Designing a minibinder against a putative Campylobacter antitoxin

The target, the antitoxin component of a putative Campylobacter toxin-antitoxin system: MYNKRNLQRLELISKKIDAIQQICKIGVEKALADELRDRPAIIMHLISCNEQLQKIQDSGDIDILSIFAPSDIAGFRGIRNASAHDYEGLNLAIVQSVVSDYLPSIKQNIDKFLKNKI

The starting binder, a helical protein of 91 residues: SNYEFEEKLMEIIEEEAGGDADKIIILKLIFVRKIRELQEKLGVDAEKVLELFKKRVRAFMEESKGLSPSEEYKLAKELKEKAKKEIEALA

Predicted starting complex, target first:
Amino acid sequence: MYNKRNLQRLELISKKIDAIQQICKIGVEKALADELRDRPAIIMHLISCNEQLQKIQDSGDIDILSIFAPSDIAGFRGIRNASAHDYEGLNLAIVQSVVSDYLPSIKQNIDKFLKNKI
Amino acid sequence: SNYEFEEKLMEIIEEEAGGDADKIIILKLIFVRKIRELQEKLGVDAEKVLELFKKRVRAFMEESKGLSPSEEYKLAKELKEKAKKEIEALA
Repeated sequence: MYNKRNLQRLELISKKIDAIQQICKIGVEKALADELRDRPAIIMHLISCNEQLQKIQDSGDIDILSIFAPSDIAGFRGIRNASAHDYEGLNLAIVQSVVSDYLPSIKQNIDKFLKNKI
Repeated sequence: SNYEFEEKLMEIIEEEAGGDADKIIILKLIFVRKIRELQEKLGVDAEKVLELFKKRVRAFMEESKGLSPSEEYKLAKELKEKAKKEIEALA
């Protein structure tokens, strides 16, 4: 039986990815160019995803962690660490790569896992 | 899934990048998933793929000196495409 708390953390990650994707409907580059609203929102949601992923890692739930490839984890962790160190110097091309190239498959894998376990 | 192979790719990046956090993340995001997926799809010798990958990481570390972050990202994408062609040639 999976830890219900970890299932809730997965659901939150999926919802945060949805929010990022909705913000980026105008185009990821255009959303990231908006210094005032869309860029901070995208980065905040990515940081929140990393926080939930870290809590899942701390719980030691190997089955739920298998949803994420090491490169998925590196993407979330890398953005969190870069933004904490130098938010103004954050490489937006890296953020764009995570949003465009990684988030869709991560969401698909989460949603597939949750559907199979409910 | 072949998480062990991704871990080996990650180890090569850590070894070659000498603690440069910004370049480490660029390399991990641009190369690791794509190289693993390609190796699995083509079924080529994993050790040869690791050797090709190491050469491309070394090229990135040398060629990225003095570049802006956007230039580093573009260079990494170019070197990934070269690695892809070299891996395809092993098939």

At the starting site, the binder's first helix lies against target residues Phe68 to Ser71. Its second helix crosses the small target residues Ala74, Gly75 and Gly78 and reaches the hydrophobic Ile94, Val98 and Tyr102, while its fourth touches target Ala93.

All structures and effects on binding here are computed, not measured. Each variant is made from the reference, meaning the best design so far, and compared with it.

1. Q: What happens with arginine in place of Tyr3 and glutamate in place of Tyr73? A: Predicted affinity falls sharply. In the reference, Tyr3 in helix 1 rests against target Phe68, Ala69 and Pro70, and Tyr73 in helix 4 meets target Ala93. Charges may suit these nonpolar surfaces poorly, but the variant cannot be placed reliably on the target, so its contacts are unknown.

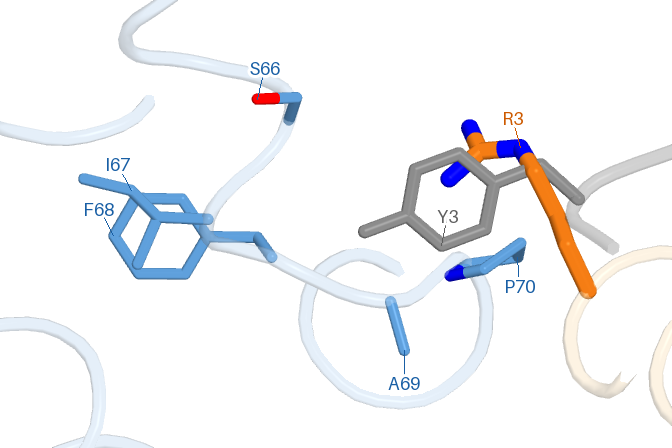
Arginine in place of Tyr3 near target Phe68 and Pro70, with the old side chain gray, the new orange and target residues blue. Each close-up shows one of several predicted models, with close polar atoms joined by dashes; the discussion ignores those that don't recur across predictions.

2. Q: What about methionine in place of Leu29 and isoleucine in place of Pro69? A: The variant is predicted to bind more weakly. Leu29 in helix 2 sits among target Gly75, Ile94, Val98 and Tyr102, while Pro69 in helix 4 only grazes target Asn91. Flexible methionine might fit less snugly than branched leucine, though no dependable bound structure emerges to support this.

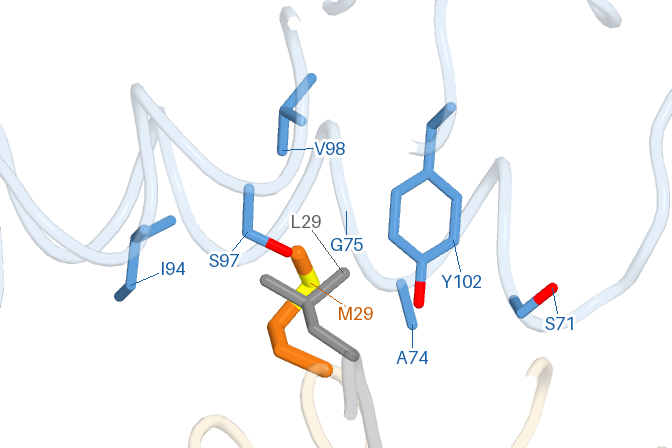
Methionine in place of Leu29, beside target Gly75, Ile94, Val98 and Tyr102.

3. Q: How do glutamine in place of Leu29 and leucine in place of Arg33 fare? A: The modelled interaction gets much weaker. Arg33 in helix 2 originally lies against target Tyr102 and hydrogen-bonds to target Ser105 and the Asp101 backbone. Leucine's side chain cannot make those bonds, and glutamine brings a polar amide to a hydrophobic position. Either could matter; the new arrangement is uncertain.

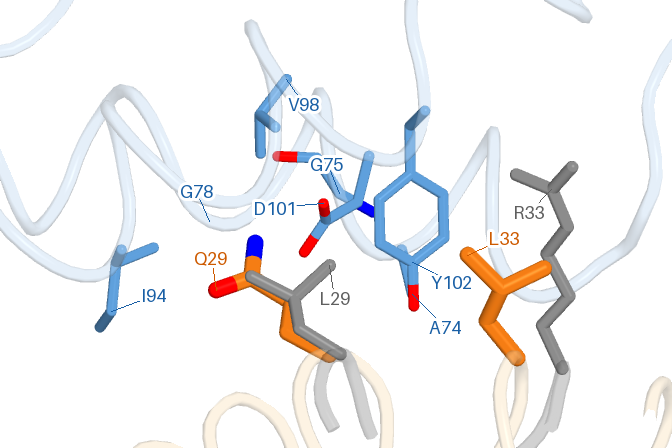
Glutamine in place of Leu29 and leucine in place of Arg33, near target Ile94, Asp101 and Tyr102.

4. Q: What follows from lysine in place of Glu6 and tyrosine in place of Leu29? A: This pair comes out far behind in the prediction. In the reference, Glu6 in helix 1 touches target Pro70 and hydrogen-bonds to the side chain and backbone of target Ser71. Lysine cannot accept such bonds, and tyrosine may crowd leucine's niche, but the complex is too uncertain to tell.

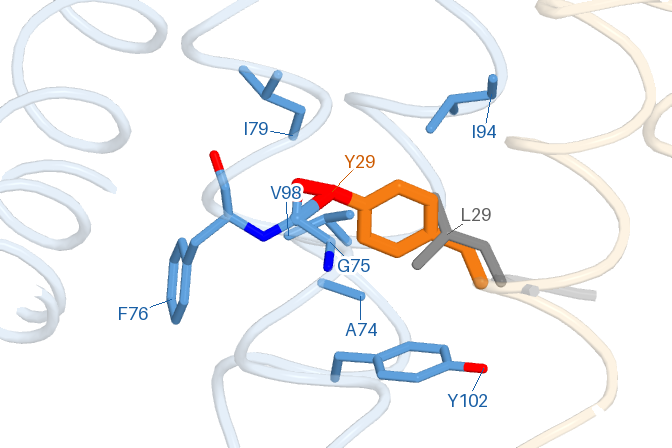
Tyrosine in place of Leu29, among target Gly75, Ile94 and Tyr102.

5. Q: What do phenylalanine in place of Met10 and aspartate in place of Ile25 do? A: Predicted affinity falls. In helix 1, Phe10 keeps methionine's contacts with target Pro70 and Ser71 and adds Ala74. In helix 2, Asp25 trades contact with target Gly78 for a hydrogen bond to target Asn81. Binder Arg33 gains a salt bridge to target Asp72 but loses its bond to the Asp101 backbone. These mixed changes do not clearly explain the decline.

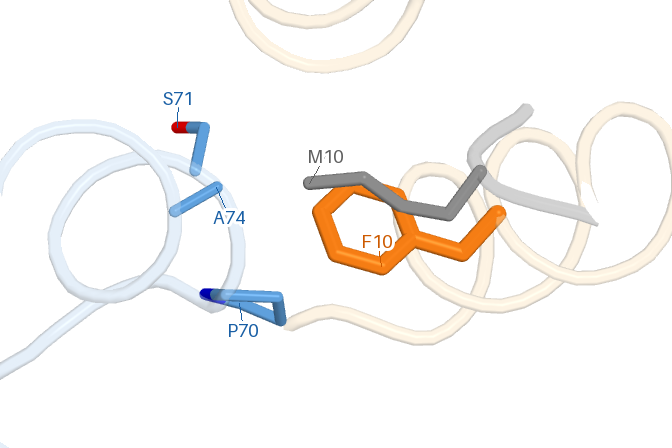
Phenylalanine in place of Met10, beside target Pro70, Ser71 and Ala74.

6. Q: And glutamate in place of Tyr3, with alanine in place of Glu7? A: Binding is predicted to be far weaker. Both original helix 1 residues lean on target Pro70. Removing the aromatic ring and shortening its neighbor plausibly leaves that proline less covered, although no trustworthy placement is found for the variant.

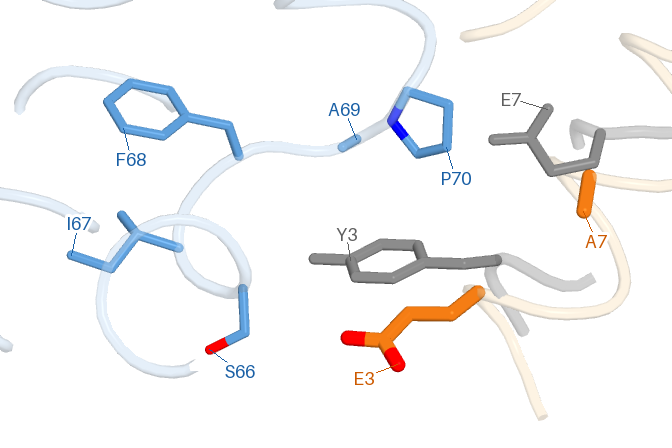
Glutamate in place of Tyr3 and alanine in place of Glu7, near target Phe68, Ala69 and Pro70.

7. Q: What comes of methionine in place of Tyr3 and leucine in place of Arg33? A: Predicted affinity drops steeply. The substitutions remove the ring beside target Pro70 and the charged group that bonds to target Asp101 and Ser105. Nonpolar replacements appear insufficient at one or both positions, but the new contacts cannot be established.

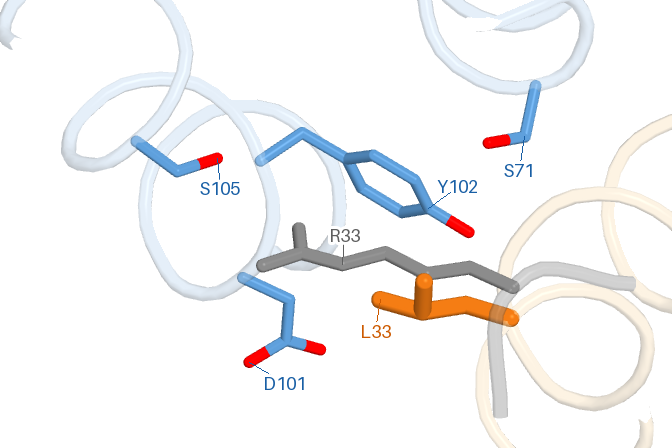
Leucine in place of Arg33, near target Asp101, Tyr102 and Ser105.

8. Q: How about isoleucine in place of Met10 and tyrosine in place of Leu29? A: The modelled interaction weakens greatly. Met10 originally touches target Pro70 and Ser71, and Leu29 occupies the hydrophobic patch around target Ile94. The variant's position is unresolved. Tyrosine may be too bulky, as suggested for variant 4, though neither variant isolates it.

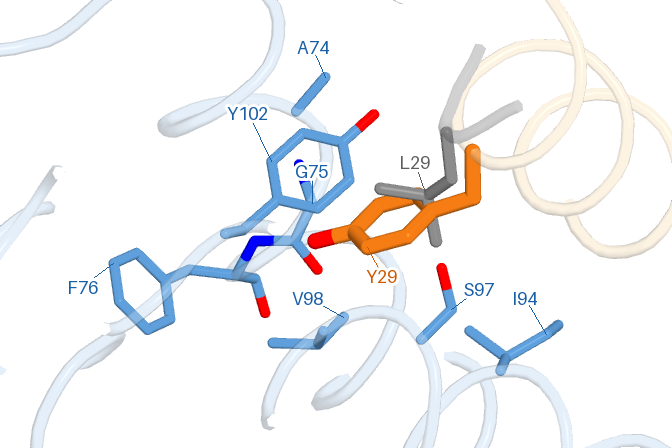
Tyrosine in place of Leu29, beside target Ala74, Ile94 and Val98.

9. Q: What happens with glutamate in place of Ile25 and alanine in place of Ile26? A: Predicted affinity rises sharply, and this becomes the reference. Glu25 exchanges contact with target Gly78 for a hydrogen bond to target Asn81. Next to it in helix 2, Ala26 nestles against target Leu90 and Ile94, where isoleucine only brushed Ile94. The binder shifts: its Ile30 meets target Ala93 and Ile94, and its Arg33 bonds to target Ser71, while its Glu6 and Met10 leave target Pro70 and Glu6 releases the Ser71 backbone. The smaller alanine may let helix 2 settle closer. Since Asp25 also reaches Asn81 in variant 5, that bond alone seems an unlikely explanation.

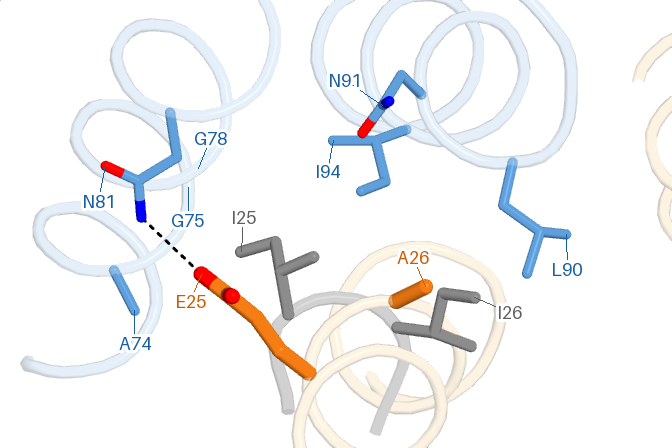
Glutamate in place of Ile25 and alanine in place of Ile26, near target Asn81, Leu90 and Ile94.

10. Q: What about phenylalanine in place of Met10 and valine in place of Ala83? A: The variant is predicted to bind more tightly, so both substitutions join the reference. Neither position, in helices 1 and 4 respectively, has a lasting target contact before or after. Elsewhere, binder Glu72 gains a hydrogen bond to the backbone of target Leu90. The effect may be indirect, through the binder's own packing, and cannot be assigned to either substitution.

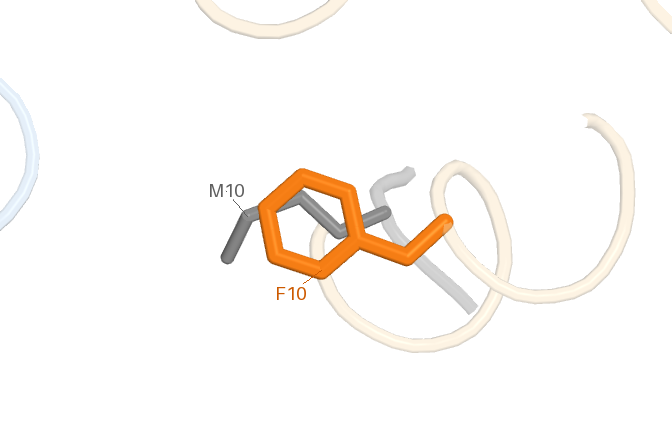
Phenylalanine in place of Met10, with no target residue near enough to be drawn.

11. Q: How do threonine in place of Ala26 and isoleucine in place of Glu72 fare? A: They come out far behind in the prediction. Thr26 keeps target Leu90 but loses Ile94. Ile72 in helix 4 still touches Leu90 but cannot bond to its backbone. Binder Lys23 and Phe60 also leave Leu90, and binder Pro69 leaves target Glu88, suggesting that this whole edge loosens.

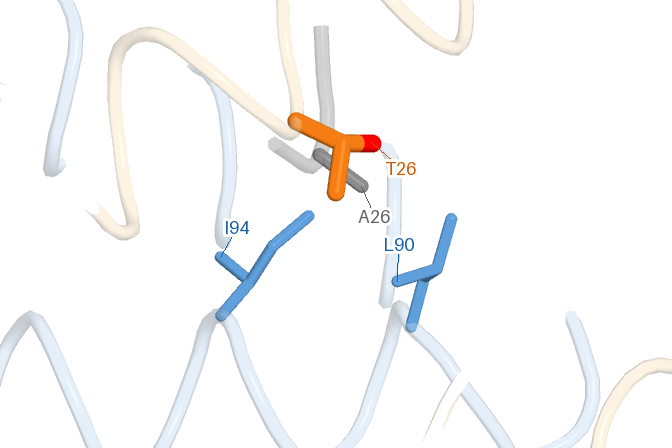
Threonine in place of Ala26, beside target Leu90 and Ile94.

12. Q: What do phenylalanine in place of Ile30 and glutamine in place of Glu72 do? A: The modelled interaction gets much weaker. Phe30 in helix 2 keeps target Ala93 but exchanges Ile94 for the polar Ser97. Gln72 only skims target Leu90, without the backbone bond. Binder Tyr73 switches its hydrogen bond from target Gln96 to Glu29, and binder Lys80 loses its bond to Ser97. New contacts from binder Leu29 to target Ser97 and Tyr102 apparently do not compensate.

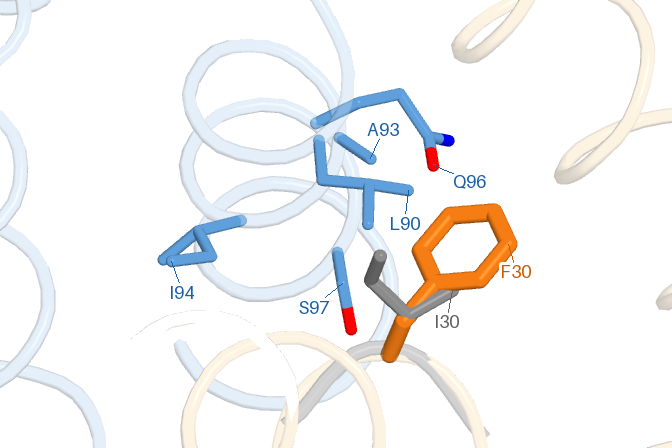
Phenylalanine in place of Ile30, near target Ala93, Ile94 and Ser97.

13. Q: And tyrosine in place of Glu25, with aspartate in place of Glu72? A: Predicted affinity falls. Tyr25 preserves the hydrogen bond to target Asn81, lies against Asn81 and Gly78, and bonds to the Gly78 backbone. Asp72 still touches target Leu90 but loses the backbone bond, probably because it is shorter. That loss may outweigh tyrosine's added contacts.

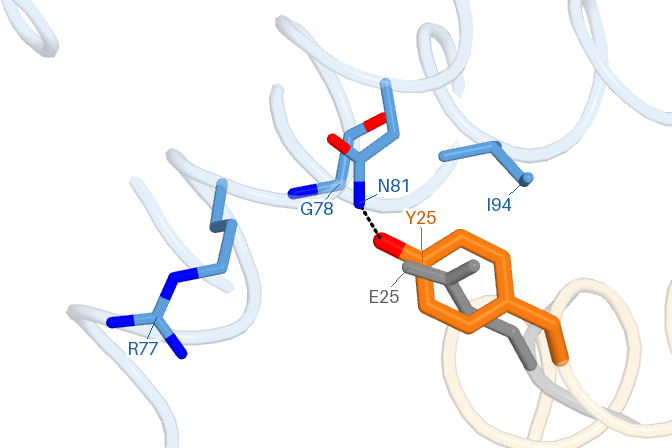
Tyrosine in place of Glu25, beside target Gly78 and Asn81.

14. Q: What follows from valine in place of Leu29 and arginine in place of Phe60? A: The variant is predicted to bind much more weakly. Val29 retains target Ile94 and its own backbone's bond to target Tyr102, but rests against Gly75 and Tyr102 instead of Ala74. Arg60 in helix 3 touches target Leu90, as phenylalanine did, while binder Glu72 loses its bond there. A positive charge may disturb that nonpolar cluster, though the shorter valine could also contribute.

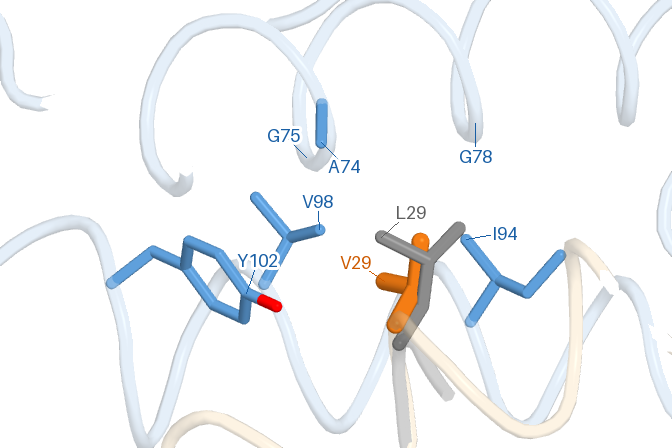
Valine in place of Leu29, among target Ala74, Gly75, Ile94 and Tyr102.

15. Q: What comes of lysine in place of Asn2 and valine in place of Tyr73? A: There is a large fall in predicted affinity. Position 2 in helix 1 makes no persistent target contact either way. Tyr73 spans target Gly89, Leu92 and Ala93 and hydrogen-bonds to Gln96, whereas valine reaches only Gly89, making it the likelier cause. At target Leu90, binder Phe60 loses its contact and Glu72 its bond, although binder Tyr3 picks up target Ala69 and Pro70.

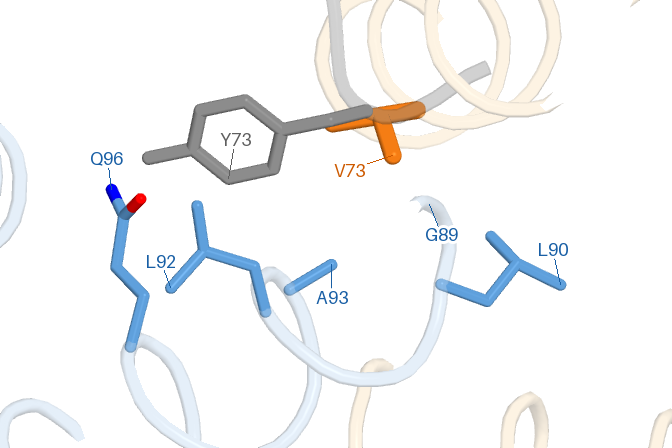
Valine in place of Tyr73, near target Gly89, Leu92, Ala93 and Gln96.

16. Q: How about serine in place of Glu25 and glutamine in place of Glu72? A: The modelled interaction becomes far weaker. The short Ser25 no longer reaches target Asn81, and Gln72 touches target Leu90 without bonding to its backbone. Binder Lys23 and Leu29 lose target Leu90 and Ala74, respectively. Binder Tyr3 gains target Pro70 and binder Glu6 bonds to target Ser71, seemingly too little to offset the losses.

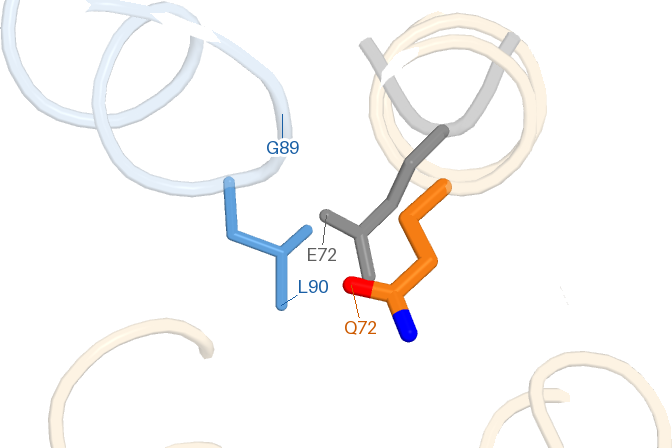
Glutamine in place of Glu72, beside target Gly89 and Leu90.

The best design overall is variant 10, which carries Phe10, Glu25, Ala26 and Val83 and is predicted to bind far more tightly than the start: SNYEFEEKLFEIIEEEAGGDADKIEALKLIFVRKIRELQEKLGVDAEKVLELFKKRVRAFMEESKGLSPSEEYKLAKELKEKVKKEIEALA

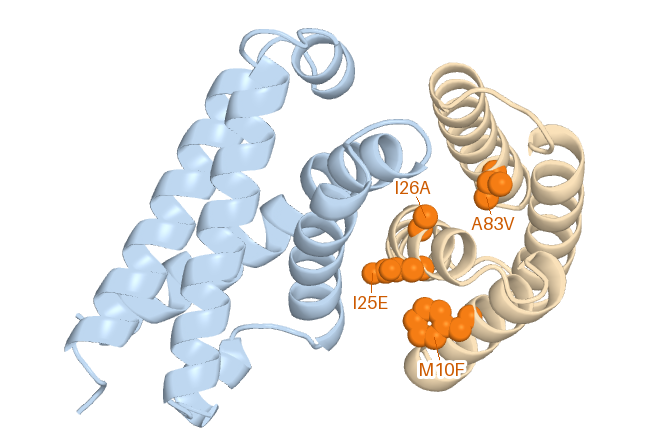
The final complex, with the target pale blue, the binder pale orange and side chains that differ from the start as orange spheres.

The predictions favor an interface carried by binder helices 2 and 4, though paired substitutions leave each position's role an inference. At its nonpolar center, a small Ala26 and the branched Leu29 and Ile30 gather around target Ile94, while binder Lys23, Ala26 and Phe60 cover target Leu90.

Around that center, they favor long side chains that form hydrogen bonds: Glu25 for target Asn81, Glu72 for the target Leu90 backbone, aromatic Tyr73 for target Gln96, and Arg33 for target Ser71, Asp101 and Ser105. In the final, confidently modelled complex, binder Arg33, Lys77 and Lys80 also form salt bridges with target Asp72, Glu29 and Asp101, respectively.

The predictions discourage replacing binder Leu29, Arg33 or Tyr73, enlarging positions 26 or 30, putting a charge at 60, and shortening Glu25. They particularly favor preserving Glu72's hydrogen bond to the target backbone: every variant made from the best design loses it and comes out behind.